The target is a bacterial Ig-like domain-containing protein from Myroides.

Target sequence: MNKKITLPVMAALALMMAGCPKAKEPEVQEEVIEEVVTEAPKEKESLEKVSNEVTLVLDQVAFDKVPESIHLTITNQSASDINTGSDYTISVLKGDSWELMDMEGIGFDRMIHPIGPGEGVGFDINLFTKELKYEKGTYKITKQLGNDSGSFTKEVEFVIK

Starting minibinder sequence: LEEKIVKAFNRFLDNSVGTEKRKEAIREGFKKDLGNPDNKEIEKISDTYLLVAVRVKLANGERILFVFLFRWDKDEKEYVAVGFSPEPLPQ

This is the structural model for those sequences.
């Protein structure tokens, strides 16, 4: 039997979400709008701290052959609102360095996906297997995220065995 | 090797949402089941990467499959979780 077990993924996501009952407490203080404009550098979370509290999870990290897509869940465990687009890059490990795969001519929509504190958003990451050639190796998916203070990247890796 | 995997798992878990009581139960379950050859598979992908799957049974009876891709950090001499997912094991 070769089934993908979605219940453990949901259990892992529940683990990541369990201490964050988003439905009620988010109204506590999210006043972020006025803060983006100018002043709130004092008690605002630094961009570095926010970045460390964002988690990227794939539904599978090891493959015997390249899939057409992988499901990515981005979970915001920070106290700050963040956003991300639909776009991403894919890189392959060559020796000790990452080589960006050539996704020229591949277009992404311009949708902005907000992710509030304690929330998660899912993306189906197309690997563009008709346009890109995947061999055995290590790959990473890079997403750019941010807020009004700036942007950062997060990465998650997978292997084709 | 197992000690470093447990340490890397605990760092991953420390940065996850969840109550400390639940996290502690998961830390204990992961360490216990990683020590049981019947509940784990460890595959060395390269000198730098490990693929680790552990079937964990918590004290409350809950069962969780953890699948990690770990990268060796030469400077810190520690593993870092760079990919996480559940994954069915071959029958």

All structures and changes in binding described here are computed predictions, not laboratory measurements.

## Variant 1: Arg71Pro

In the binder's Arg71Pro variant, the predicted interaction with the target is greatly weakened. Arg71, on strand 3, forms a salt bridge with target Glu157, whereas proline makes no steady contact, and the binder adopts a different pose. Proline both removes the charge and fits poorly in a strand, so either effect may be responsible. The starting design remains the baseline.

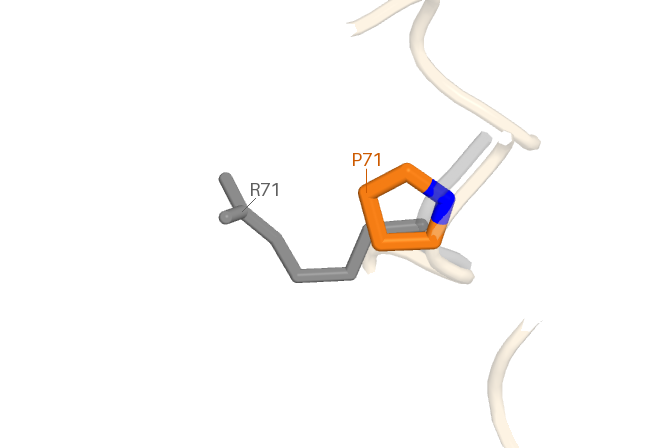
Arg71Pro, with the old binder laid onto the new pose, the old side chain gray and the new one orange; target residues, blue in close-ups, are too distant to appear here. These views use one predicted model apiece and draw its polar contacts as dashes; the description keeps to bonds found in a majority of the models.

## Variant 2: Ser85Thr

Given Ser85Thr, the variant is expected to fall far short of the baseline in binding the target. Ser85, on strand 4, rests against target Asp59 and Gln60. Threonine still touches Asp59 and hydrogen-bonds to the target backbone at Leu58 and Asp59, but the pose shifts and binder Phe84 loses its backbone hydrogen bond with Leu58. The branched side chain may disturb the way the two backbones meet. Ser85 stays.

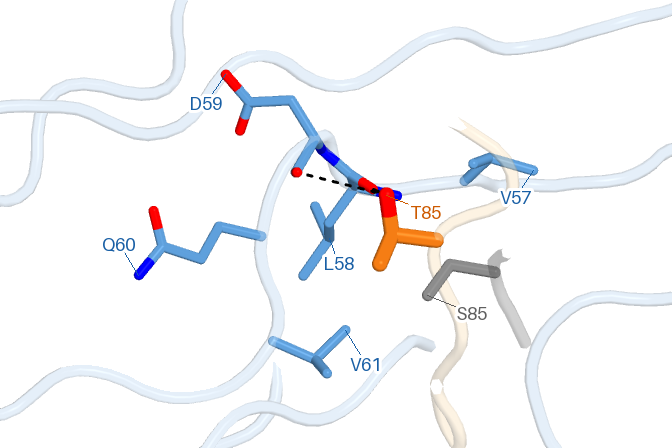
Ser85Thr beside target residues Val57 through Val61.

## Variant 3: Tyr49Val

Think of Tyr49Val as a downgrade to predicted binding. From strand 2, Tyr49 lies against target Thr138 and Glu157 and hydrogen-bonds to the latter. Valine, shorter and without a hydroxyl, keeps none of these contacts. The shifted pose brings binder Ile45 against target Val159, apparently too little compensation, and the baseline keeps its tyrosine.

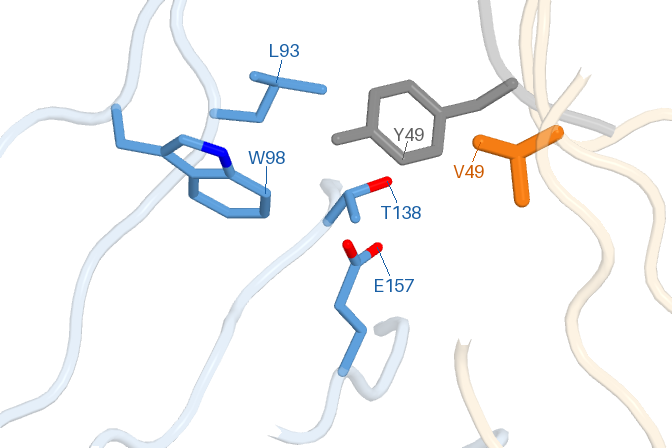
Tyr49Val with target Leu93, Trp98, Thr138 and Glu157.

## Variant 4: Leu13Ile

With Leu13Ile, affinity for the target is predicted to stay about the same. Neither side chain makes steady contact with the target from this position in helix 1, and the two are alike in size and hydrophobicity. Binder Ser85 loses touch with target Gln60 at no evident cost. The mutation is not kept.

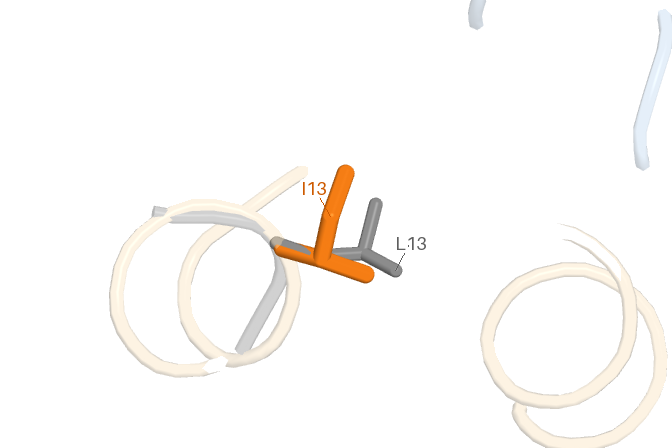
Leu13Ile, with the old binder laid onto the new pose and no target residue near enough to draw.

## Variant 5: Glu87Asp and Gln91Asp

In the variant combining Glu87Asp and Gln91Asp, the modelled interaction is weakened. Position 87 lies on strand 4 and position 91 at the binder's C-terminus, and neither holds a steady target contact before or after. The pose shifts, pressing binder Glu43 against target Lys161 and separating binder Phe84 from target Met16. The contacts do not explain this shift, and neither mutation is retained.

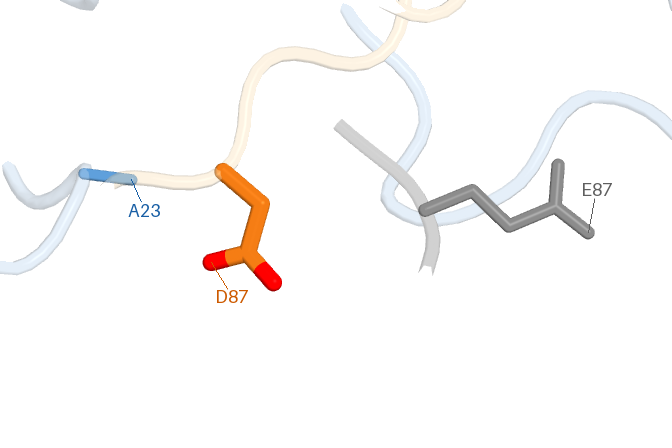
Glu87Asp near target Ala23, with the old binder laid onto the new pose.

## Variant 6: Ser85Ala

Given Ser85Ala, the variant is expected to surpass the baseline in binding. Where serine meets Asp59 and Gln60 in a target loop, alanine meets Gln60 and the hydrophobic Val61. Taken with the threonine result, this suggests a tight site that suits a small nonpolar side chain better than additional hydrogen bonds. This variant becomes the baseline.

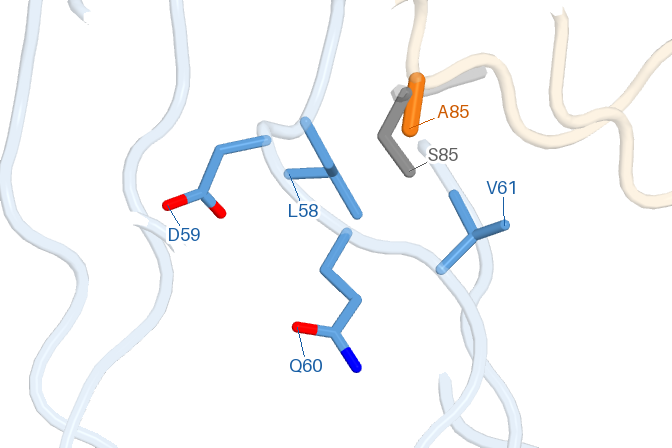
Ser85Ala with target Leu58, Asp59, Gln60 and Val61.

## Variant 7: Glu41Phe and Leu51Thr

Think of Glu41Phe with Leu51Thr as a step down in predicted binding. Position 41, on strand 1, has no steady target contact in either form. On strand 2, Leu51 sits against target Ala62, while the smaller, more polar threonine only grazes Ala62 and Val159. As the pose shifts, binder Leu69 reaches target Val61, but binder Ile64 and Pro86 leave target Leu15. Leu51Thr is the likelier cause, although the pair does not isolate it. Both mutations are discarded.

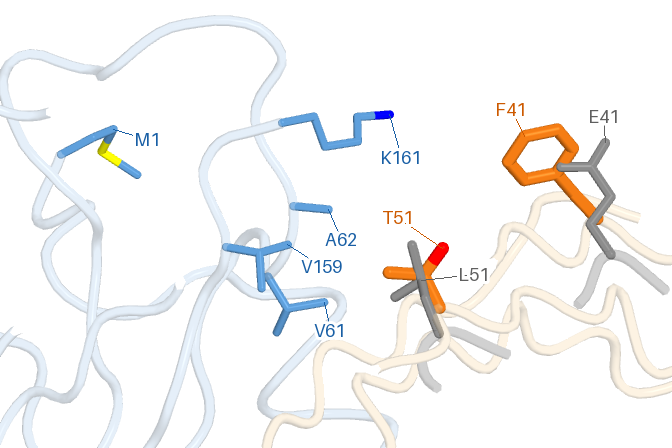
Leu51Thr and Glu41Phe with target Met1, Val61, Ala62, Val159 and Lys161.

## Variant 8: Ile64Met

With Ile64Met, computed affinity holds roughly steady. Ile64, on strand 3, touches Leu15 in a target helix, and the more flexible methionine finds no lasting partner. Leu15 also loses its contact with binder Pro86 and the hydrogen bond from binder Arg22 to its backbone. These contacts therefore seem dispensable here, and their loss is unlikely by itself to explain the previous result. The baseline keeps Ile64.

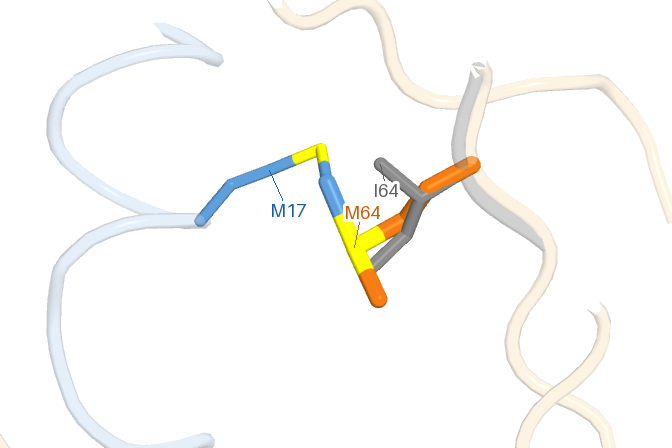
Ile64Met near target Met17, with the old binder laid onto the new pose.

## Variant 9: Leu51Val, Phe68Tyr and Phe84Val

In the variant carrying Leu51Val, Phe68Tyr and Phe84Val, the predicted interaction is much weaker. Val51 still meets target Ala62, and residue 68, on strand 3, only brushes target Val61 with either ring. On strand 4, Val84 preserves the backbone hydrogen bond with target Leu58 but gives up the phenyl ring's contacts with target Met16 and Val57.

The pose shifts, so that binder Leu69 gains target Val61 while binder Val17 and Ile64 lose target Met17 and Leu15, respectively. Shrinking two hydrophobic side chains may loosen the fit, but no single mutation can be blamed. None is carried forward.

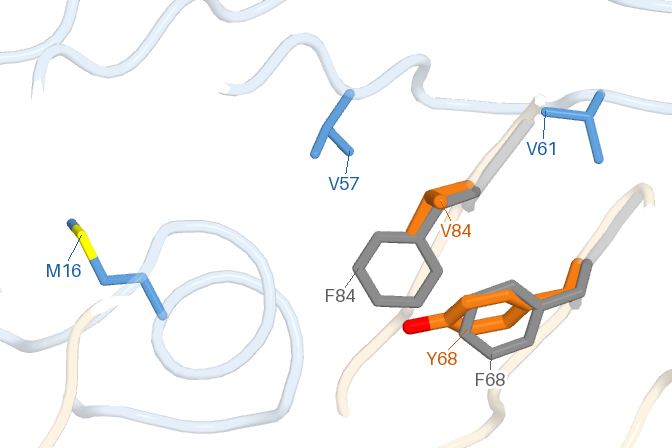
Phe84Val and Phe68Tyr with target Met16, Val57 and Val61.

## Variant 10: Glu43Val, Phe84Ile and Glu87Lys

Given Glu43Val, Phe84Ile and Glu87Lys, the variant is expected to roughly equal the baseline in binding. Val43, on strand 1, forfeits the salt bridge with target Lys161, and Lys87 lacks the contact that Glu87 makes with target Leu7 in the current baseline. Ile84 loses target Met16 and Val57 but keeps the backbone bond with target Leu58. Binder Ile64 and Pro86 again leave target Leu15.

Unless the mutations offset one another, neither this salt bridge nor the ring at position 84 appears essential. The baseline is unchanged.

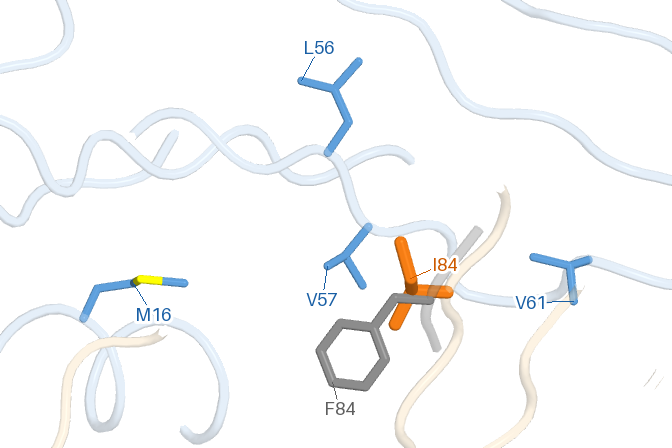
Phe84Ile with target Met16, Leu56, Val57 and Val61.

## Variant 11: Ser16Ala and Phe84Val

Think of Ser16Ala with Phe84Val as an upgrade to predicted binding. Ser16, in helix 1, only skims target Met16 and Gln77, whereas Ala16 hydrogen-bonds to Gln77 through its backbone. Val84 again keeps just the backbone bond with target Leu58. Binder Val67 gains contact with target Val61, and binder Pro86 loses target Leu15.

Alanine favors helices and valine favors strands, so each may steady its own segment, though their contributions cannot be separated. The result also suggests that Phe84Val alone does not account for variant 9. Both mutations enter the baseline.

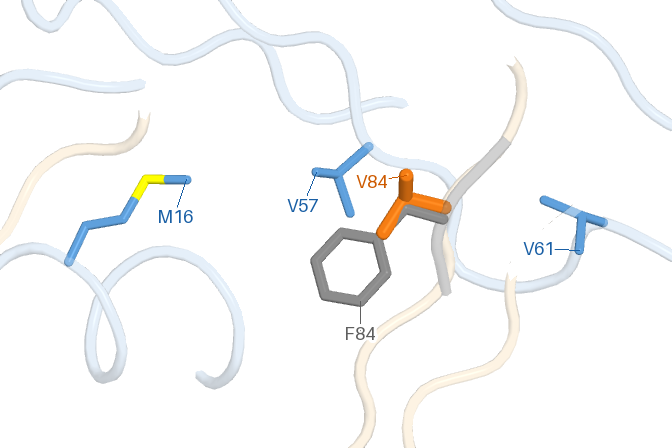
Phe84Val with target Met16, Val57 and Val61.

## Variant 12: Leu51Ala, Leu69Ala and Pro88Glu

With Leu51Ala, Leu69Ala and Pro88Glu, affinity is predicted to drop sharply. In the baseline, Leu51 meets target Ala62, Leu69 on strand 3 lies across target Glu157, Phe158 and Val159, and Pro88 on strand 4 touches target Ala11. The variant cannot be placed reliably on the target, so its contacts are unknown. Removing so much nonpolar surface is a plausible cause, and all three mutations are dropped.

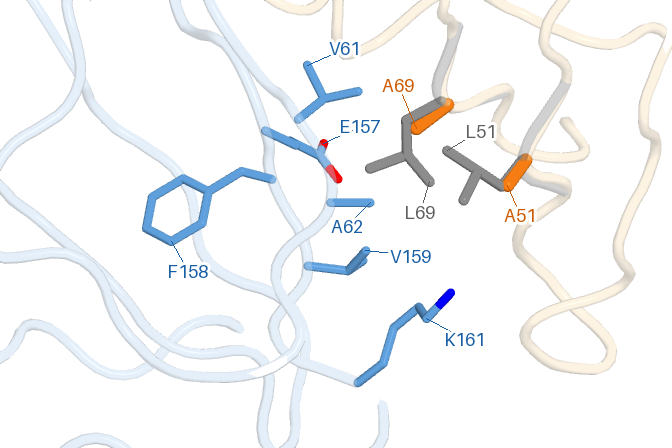
Leu69Ala and Leu51Ala, laid onto the earlier design's pose, with target Val61, Ala62, Glu157, Phe158, Val159 and Lys161.

## Variant 13: Thr19Asp, Glu20Pro and Phe68Ile

In the variant with Thr19Asp, Glu20Pro and Phe68Ile, the modelled interaction is strengthened. Binder loop residue 19 touches target Gly19 before and after, while positions 20 and 68 have no steady contact. The contact changes lie elsewhere: binder Phe12 now meets target Val57, and binder Asn15 touches target Glu53 and hydrogen-bonds to the backbone of target Asn52. Binder Val17 loses its contacts with target Gln77.

Proline at the start of helix 2, preceded by an aspartate able to cap it, may stiffen the turn and help position helix 1. This is an inference, and Phe68Ile may also contribute. All three mutations join the baseline.

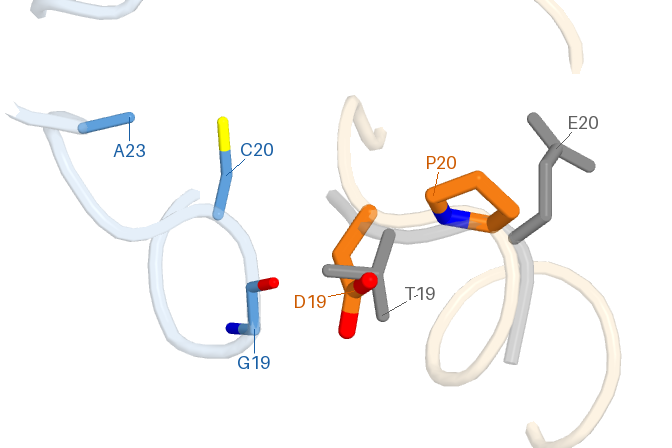
Thr19Asp and Glu20Pro with target Gly19, Cys20 and Ala23.

## Variant 14: Leu69Arg

Given Leu69Arg, the variant is expected to bind far less well than the baseline. Leucine covers the target strand from Glu157 to Val159, but with arginine no dependable pose emerges. Although target Glu157 offers an opposite charge, the site seems to need a compact hydrophobic side chain. This single mutation implicates position 69 as variant 12 could not, and Leu69 stays.

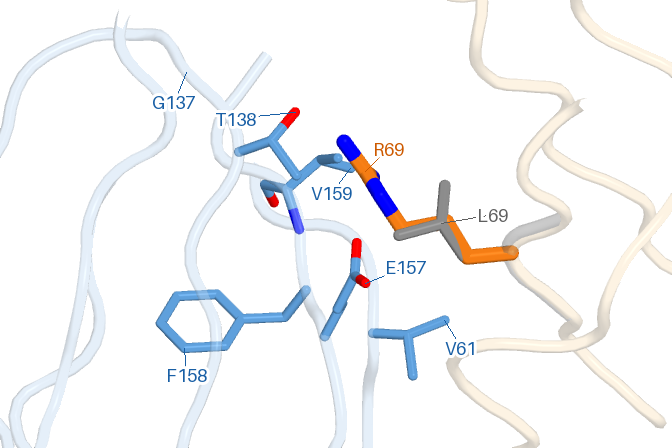
Leu69Arg, laid onto the earlier design's pose, with target residues including Val61, Glu157, Phe158 and Val159.

## Variant 15: Asn15Gln, Gly35Ala and Ile68Val

Think of Asn15Gln, Gly35Ala and Ile68Val together as about neutral for predicted binding. In helix 1, Gln15 keeps the contact with target Asn52 and the hydrogen bond to its backbone, but loses target Glu53. Either amide apparently serves. Position 35, in helix 2, and position 68 make no steady target contact in either form. The baseline stands.

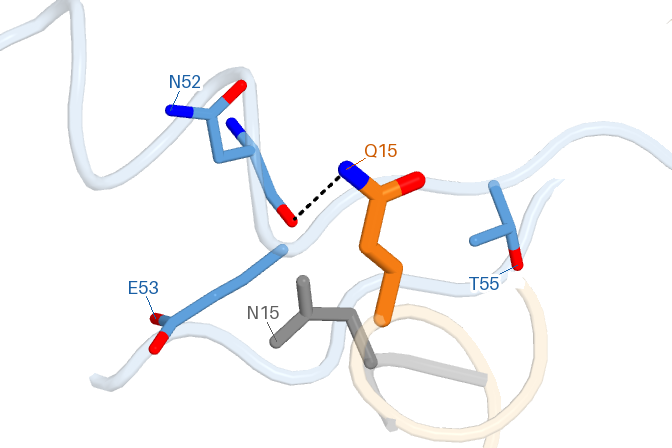
Asn15Gln with target Asn52, Glu53 and Thr55.

## What the target wants from a binder

The best design is variant 13, which carries Ser16Ala, Thr19Asp, Glu20Pro, Phe68Ile, Phe84Val and Ser85Ala. It is predicted to bind far better than the starting design, with a confidently modelled interface.

Final sequence: LEEKIVKAFNRFLDNAVGDPKRKEAIREGFKKDLGNPDNKEIEKISDTYLLVAVRVKLANGERILFVILFRWDKDEKEYVAVGVAPEPLPQ

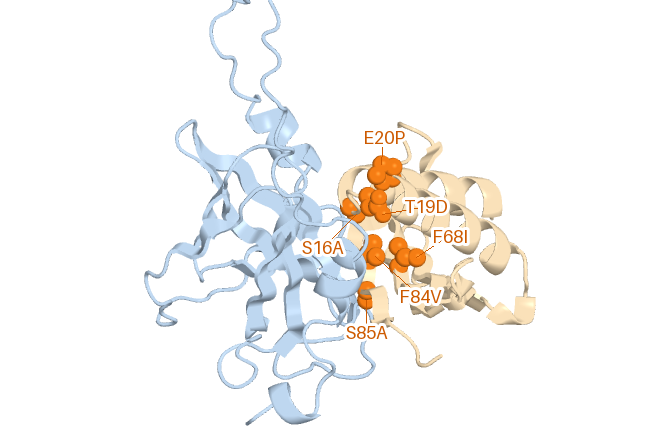
The final complex, with the target pale blue, the binder pale orange and the side chains that differ from the start as orange spheres.

The predictions favor a binder whose sheet grips the target strand around Glu157. That calls for hydrophobic leucine at position 69, the ring and hydroxyl of tyrosine at 49, and positively charged arginine at 71. Backbone hydrogen bonds join binder Val82 to target Glu157 and binder Val84 to target Leu58, and position 84 needs no aromatic ring. Small, nonpolar alanine is preferred at 85. Leucine seems safest at 51, since every variant replacing it fares worse, though always alongside other mutations.

In the binder's helical region, the predictions accept either amide at 15 and favor Ala16, Asp19 and Pro20 within the combinations tested. Contacts with target Leu15 and the salt bridge to target Lys161 appear more negotiable. The changes they most clearly disfavor are proline at binder position 71, arginine at 69, threonine at 85 and a short side chain such as valine at 49.